The starting design is an antibody Fv that sits against a DUF2000 domain-containing protein from Bacillota, its heavy-chain loops meeting target loops and strands and its light-chain loops resting on helices.

Starting design: VH: QVQLVQSGAELKKPGSSVKVSCKASGYVSIFAIFNWVKQAPGQGLEWIGRIYKQDGFTHYNQDFKDKATLTVDKSTNTAYMELSSLRSEDTAVYYCAREYKARFPDWGQGTLVTVSS VL: DIQMTQSPSTLSASVGDRVTITCKASENLFVVLSWYQQKPGKAPKLLIYGASILHTGVPSRFSGSGSGTDFTLTISSLQPDDFATYYCGQVNQDSATFGQGTKVEVK

Target: MKCIMIVDENLPTGIIANTTAALGISLASAVNGLIGKKLLDKDGRTHQGITNIPIPILTLSKEEIKVRYDELLEKQDEDIHVIGFSEIAQKSLNYDDYGVKLLGVSKSEINYLGLCLYGPKKKINKLTGNLKMLR

Backbone model:
Amino acid sequence: MKCIMIVDENLPTGIIANTTAALGISLASAVNGLIGKKLLDKDGRTHQGITNIPIPILTLSKEEIKVRYDELLEKQDEDIHVIGFSEIAQKSLNYDDYGVKLLGVSKSEINYLGLCLYGPKKKINKLTGNLKMLR
Amino acid sequence: QVQLVQSGAELKKPGSSVKVSCKASGYVSIFAIFNWVKQAPGQGLEWIGRIYKQDGFTHYNQDFKDKATLTVDKSTNTAYMELSSLRSEDTAVYYCAREYKARFPDWGQGTLVTVSS
Amino acid sequence: DIQMTQSPSTLSASVGDRVTITCKASENLFVVLSWYQQKPGKAPKLLIYGASILHTGVPSRFSGSGSGTDFTLTISSLQPDDFATYYCGQVNQDSATFGQGTKVEVK
């Protein structure tokens, strides 16, 4: 199993950071078992569980992210979780506002700041193997 | 397409237990989620709980947490529901259903469990 | 827990009638609501998901509408095959809930 995120590297750093954080929260809710156990350090302090898998962050242009997301949703491969974080979501005041705005648009009107893909390593590598890391 | 085939009808005495199976065939996702639903005679649909194929994680309707135990065998794509301490009000048809994107597109044929003295 | 209330509980109708069934949720579902049809002795069958999207193979005389807490299933011209019990249902991250059902029977 492999997880990757794809972001537009031309976004401001704070926006990229927020996008990956939001996608990570959504992924942890959508897929069980991604959070490791609580751990102790040498002094016996408890550290909260965090992700137990690597999450590489790759880049595509804004236009390529949209094409990729729309294609993945069209294919509906049940072995791949596809999560998108849209401009609409980023600009919304709250989740109710987001829900109303999303209902008012078609797929052609939606652009994405980033994507998260989770699934079998071979499938994820085939989709993302030629993409560059975020620097 | 996924097909769900459930085990046959059961006639049980009060106080015993029963284990109902639900075998999924066709291409079954590694993320498949099985749900169980009760329908007592002449009554509506009541959700019992769900189990995730990947790791066996479960959610239960509070009303069933002490009644039903859900398990899954990943190698055979078979979900199981065990009902314990059977009583007459447990008489019902029990359905398994496959969850996909917040809906139930596939249902088993149902298993009648009858509890009588 | 989310509660789902259907109206009416029973509906008598004739072939050709327009049938309307409503479902009210205790919480905002946005459009994440499904409709199911069940005939006696048979498993439920998915009709509509996303409040208004027809599941594959469902006749176009079925339609769904609504958002938030109020949803409607409509059968534009009732056919003999449509006499059945109908359920609204929701599935979220923690649970699933069904309405109590609406029986559509011959007038």

Numbering runs sequentially along each chain and follows no antibody scheme. Heavy-chain Ile30 and Phe31 lie against the target around Met1 and Asp79. Heavy-chain Tyr27, Ser29, Arg98 and Tyr100 engage the acidic target pair Glu78 and Asp79, while heavy-chain Phe57 meets target Asn32. Light-chain Phe30 and Val31 cover a helical surface from target Tyr95 to Leu103, and light-chain Gln93 hydrogen-bonds to target Ser29.

All structures and outcomes here are computed predictions, untested by experiment. Each mutant is made from, and compared with, the best design so far: the incumbent.

What happens with heavy-chain p.Asp55Glu, which lengthens an acidic side chain that only grazes target Asn32 and Gly33?

Result: The modelled interaction gets stronger, and the swap is kept. Glu55 rests against target Asn32, probably because the extra methylene gives it the reach.

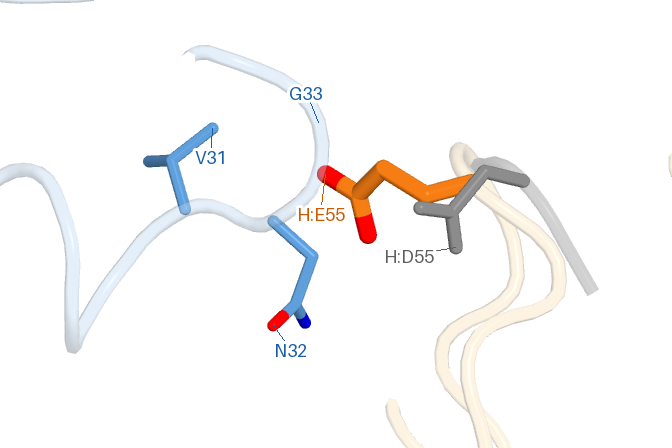
Heavy-chain p.Asp55Glu, with the old side chain gray, the new one orange, and target Val31, Asn32 and Gly33 blue. These views use one predicted model apiece and draw its polar contacts as dashes; some don't hold up in repeat predictions, and the text doesn't count them.

Heavy-chain Phe31 nestles among target Met1, Asp79, Ile80, His81 and Tyr118. What does adding a hydroxyl through p.Phe31Tyr do?

Result: The modelled interaction becomes far weaker, so the incumbent stays. The mutant cannot be placed reliably, leaving its contacts unknown. A snug site might lack room or a hydrogen-bond partner for the hydroxyl, but that is conjecture.

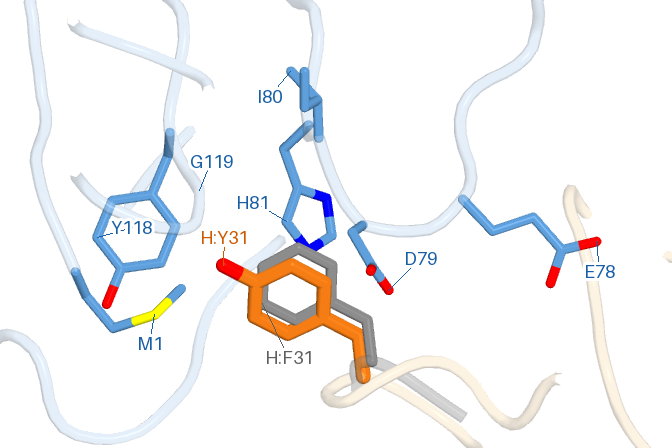
Heavy-chain p.Phe31Tyr, shown with target residues including Met1, Asp79, His81 and Tyr118.

Heavy-chain Tyr100 leans on target Glu78. How does p.Tyr100Asn, trading the ring for a small amide, compare?

Result: The modelled interaction is about the same, and the swap is not adopted. Asn100 only brushes target Glu78, which suggests that the ring's contact contributes little.

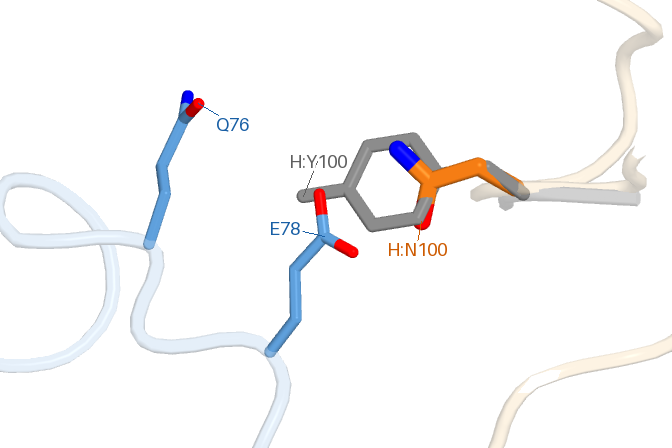
Heavy-chain p.Tyr100Asn beside target Gln76 and Glu78.

Target Glu78 also forms a salt bridge with heavy-chain Arg98. What follows when p.Arg98Leu puts a nonpolar side chain there?

Result: This mutant has a weaker modelled interaction, and arginine stays. Leu98 makes no lasting contact with the target. Shorter and uncharged, it cannot pair with the carboxylate, which likely explains the loss.

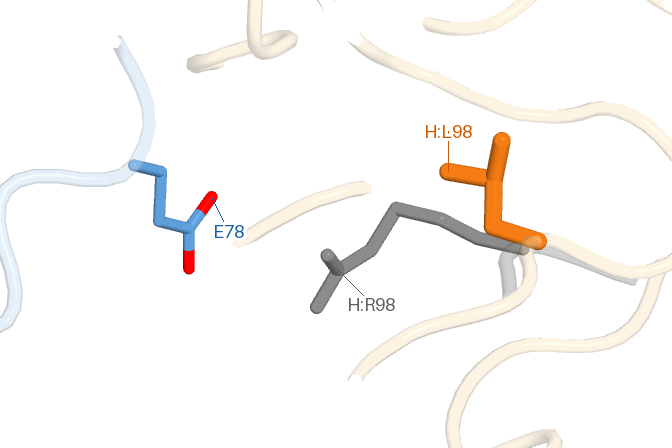
Heavy-chain p.Arg98Leu with target Glu78.

Heavy-chain Tyr52 makes only glancing contact with target Asn32. What comes of p.Tyr52Lys?

Result: The swap strengthens the modelled interaction and joins the incumbent. Lys52 hydrogen-bonds to target Asn32 and the backbone of target Ala30, and heavy-chain Glu55 gains a hydrogen bond to the target's Asn32 backbone. A flexible chain ending in an amine seems to reach acceptors that the rigid ring misses.

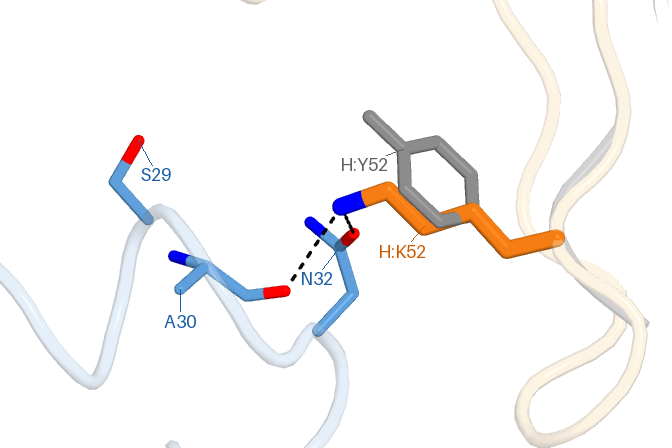
Heavy-chain p.Tyr52Lys near target Ser29, Ala30 and Asn32.

Nearby, heavy-chain Gln54 scarcely reaches target Met1. How does an aromatic ring fare here, in p.Gln54Phe?

Result: The modelled interaction grows stronger, making this mutant the incumbent. Phe54 settles against target Met1, Val31 and Tyr118. Those side chains offer a largely nonpolar patch, and shielding it from water plausibly supplies the gain.

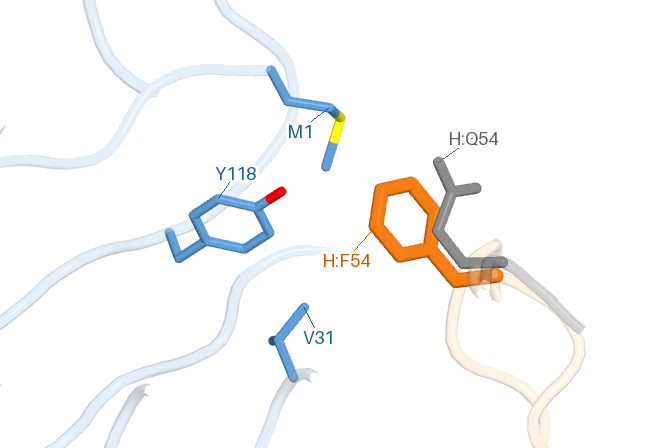
Heavy-chain p.Gln54Phe with target Met1, Val31 and Tyr118.

Heavy-chain Lys52 now hydrogen-bonds to target Asn32 and to the backbone of target Ser29 and Ala30. What if p.Lys52Tyr restores the original residue in this new setting?

Result: The modelled interaction weakens, and lysine is retained. Tyr52 again only skims target Asn32. Heavy-chain Glu55 picks up a hydrogen bond to that asparagine, apparently too little to replace the lysine's bonds.

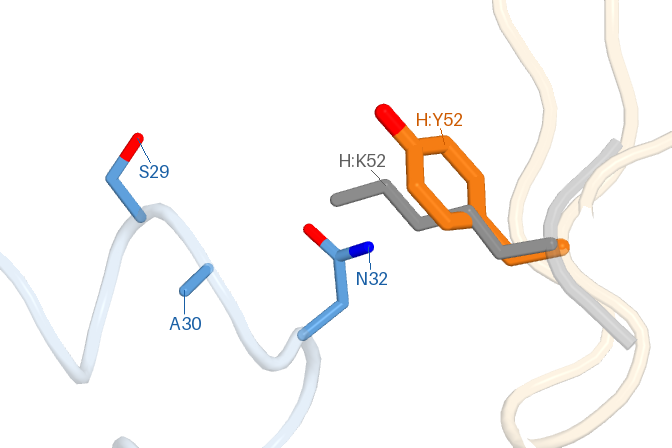
Heavy-chain p.Lys52Tyr alongside target Ser29, Ala30 and Asn32.

Heavy-chain Tyr27 hydrogen-bonds to target Asp79. What is the effect of p.Tyr27Ile, which substitutes a branched hydrocarbon?

Result: Little changes in the modelled interaction, and the incumbent stands. Ile27 has no persistent target contact, so the tyrosine's bond appears dispensable, perhaps because water can serve the carboxylate equally well.

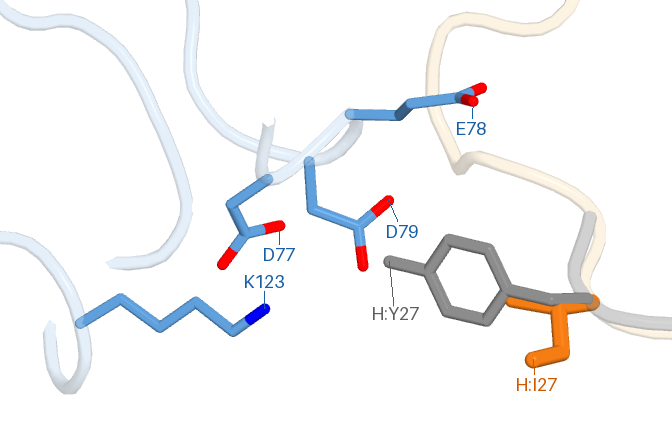
Heavy-chain p.Tyr27Ile with target Asp77, Glu78, Asp79 and Lys123.

Light-chain Phe30 lies along target Tyr95, Asp96 and Gly99. What does a hydroxyl do on this ring, in p.Phe30Tyr?

Result: The modelled interaction holds roughly level, so phenylalanine remains. Tyr30 keeps the same packing and hydrogen-bonds to target Asp96, as light-chain Asn28 now does too. The new bonds may merely repay the cost of stripping water from these polar groups.

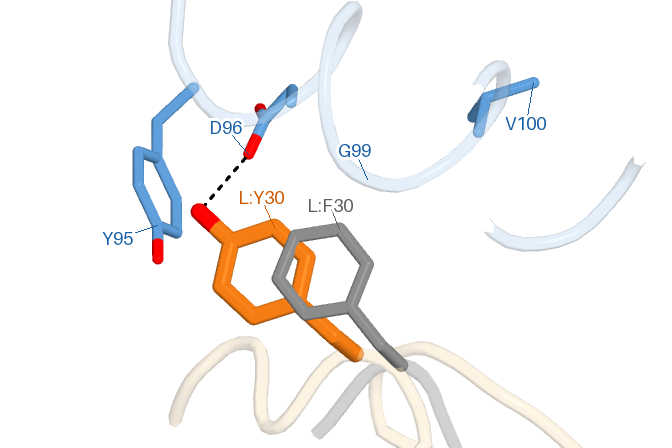
Light-chain p.Phe30Tyr beside target Tyr95, Asp96, Gly99 and Val100.

Heavy-chain Phe54 covers target Met1, Val31 and Tyr118. Where does p.Phe54Asn leave the design?

Result: It is left with a weaker modelled interaction, and the swap is dropped. Asn54 finds no stable partner on the target. Both amides seen here trail phenylalanine, consistent with a patch that favors a large nonpolar surface.

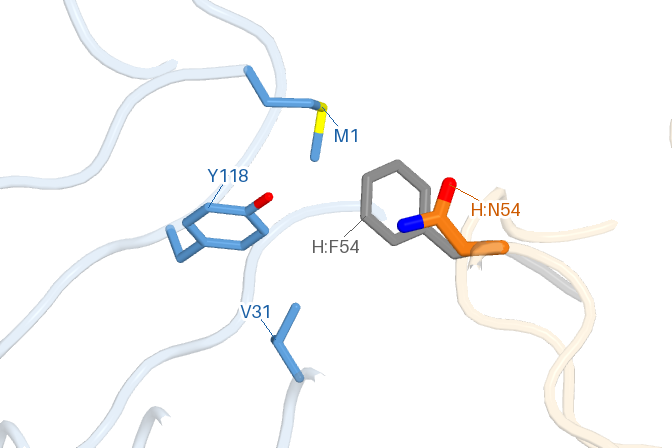
Heavy-chain p.Phe54Asn near target Met1, Val31 and Tyr118.

What about heavy-chain p.Lys52Gly, which takes away the side chain that bonds to target Ser29, Ala30 and Asn32 and gives the loop more freedom?

Result: The modelled interaction gets weaker, and the incumbent is unchanged. Gly52 has no sustained target contact, and heavy-chain Glu55 loses its bond to the target's Asn32 backbone, although heavy-chain Tyr27 now presses against target Asp79. Lysine's advantage over tyrosine therefore seems to come from its own bonds, since simply clearing the space does not reproduce it.

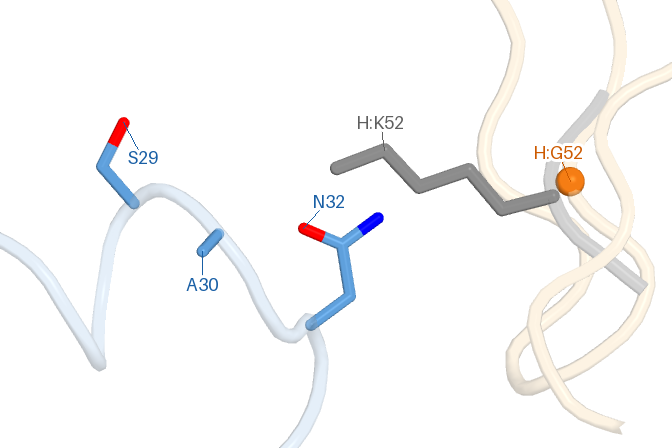
Heavy-chain p.Lys52Gly with target Ser29, Ala30 and Asn32.

How does heavy-chain p.Phe31Leu fare, placing an aliphatic side chain where the ring meets target Met1, Asp79, Ile80, His81 and Tyr118?

Result: Leucine weakens the modelled interaction and is not kept. It still contacts target Asp79, Ile80 and His81 but gives up Met1 and Tyr118. Neighbors are affected too: heavy-chain Ile30 loses target Pro120, and heavy-chain Phe54 loses target Val31 and Tyr118. The full ring probably both fills the site and helps seat the surrounding loops.

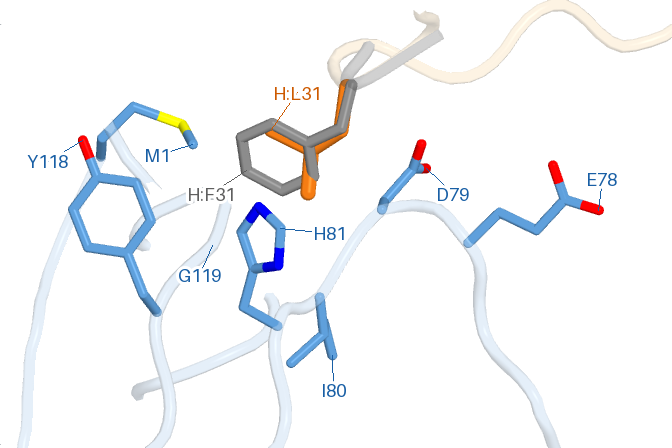
Heavy-chain p.Phe31Leu among target residues including Met1, Asp79, Ile80, His81 and Tyr118.

Heavy-chain Ile30 sits against target Met1, Asp79 and Pro120, and its backbone hydrogen-bonds to that aspartate. What happens when p.Ile30Glu introduces a charge?

Result: The modelled interaction comes out weaker, so isoleucine stays. Glu30 keeps the backbone bond but loses the packing, while heavy-chain Phe31 gains contact with target Gly119. The likely costs are lost nonpolar contact and a negative charge beside target Asp79.

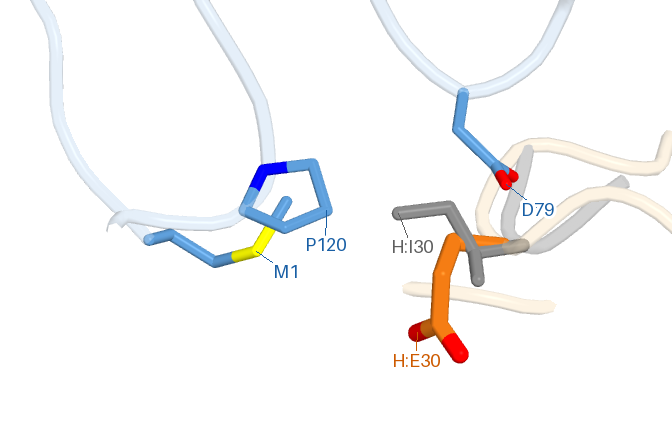
Heavy-chain p.Ile30Glu with target Met1, Asp79 and Pro120.

What does heavy-chain p.Tyr100Ile do, exchanging the ring that rests on target Glu78 for a branched nonpolar group?

Result: There is no appreciable change in the modelled interaction, and tyrosine is retained. Ile100 also lies against target Glu78. With tyrosine, asparagine and isoleucine faring alike, the position appears tolerant.

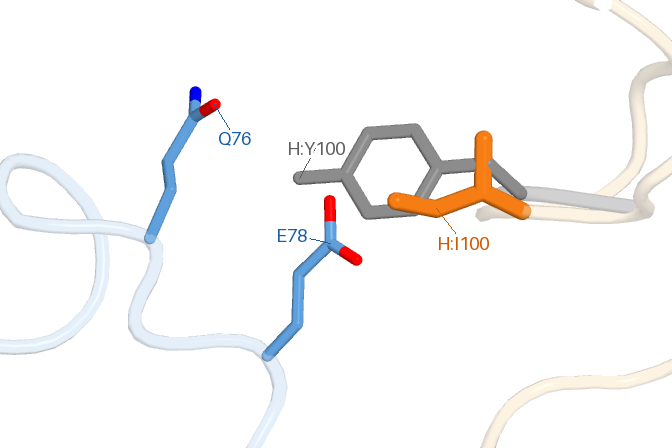
Heavy-chain p.Tyr100Ile near target Gln76 and Glu78.

The best design overall carries heavy-chain p.Tyr52Lys/p.Gln54Phe/p.Asp55Glu, all in CDR-H2. Its modelled interaction is far stronger than that of the starting design, and its interface is predicted with confidence.

Final design: VH: QVQLVQSGAELKKPGSSVKVSCKASGYVSIFAIFNWVKQAPGQGLEWIGRIKKFEGFTHYNQDFKDKATLTVDKSTNTAYMELSSLRSEDTAVYYCAREYKARFPDWGQGTLVTVSS VL: DIQMTQSPSTLSASVGDRVTITCKASENLFVVLSWYQQKPGKAPKLLIYGASILHTGVPSRFSGSGSGTDFTLTISSLQPDDFATYYCGQVNQDSATFGQGTKVEVK

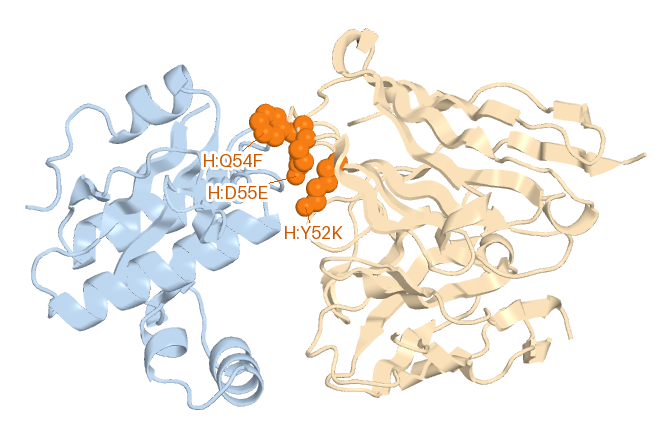
The final complex, with the target pale blue, the binder pale orange, and side chains that differ from the start as orange spheres.

So what does this target want from a binder? The predictions favor nonpolar cover around target Met1, Val31, Tyr118 and Pro120, supplied by heavy-chain Ile30, Phe31 and Phe54. They also favor polar side chains with enough reach: heavy-chain Lys52 to bond with target Ser29, Ala30 and Asn32, heavy-chain Glu55 to meet that same asparagine, and heavy-chain Arg98 to pair with target Glu78. Heavy-chain positions 27 and 100 and light-chain position 30 accept the alternatives tried, with no clear predicted gain.

On the heavy chain, the predictions argue against adding a hydroxyl to Phe31 or shrinking it, placing an acid at 30, using tyrosine or glycine at 52, putting an amide at 54, and giving up the salt bridge at 98.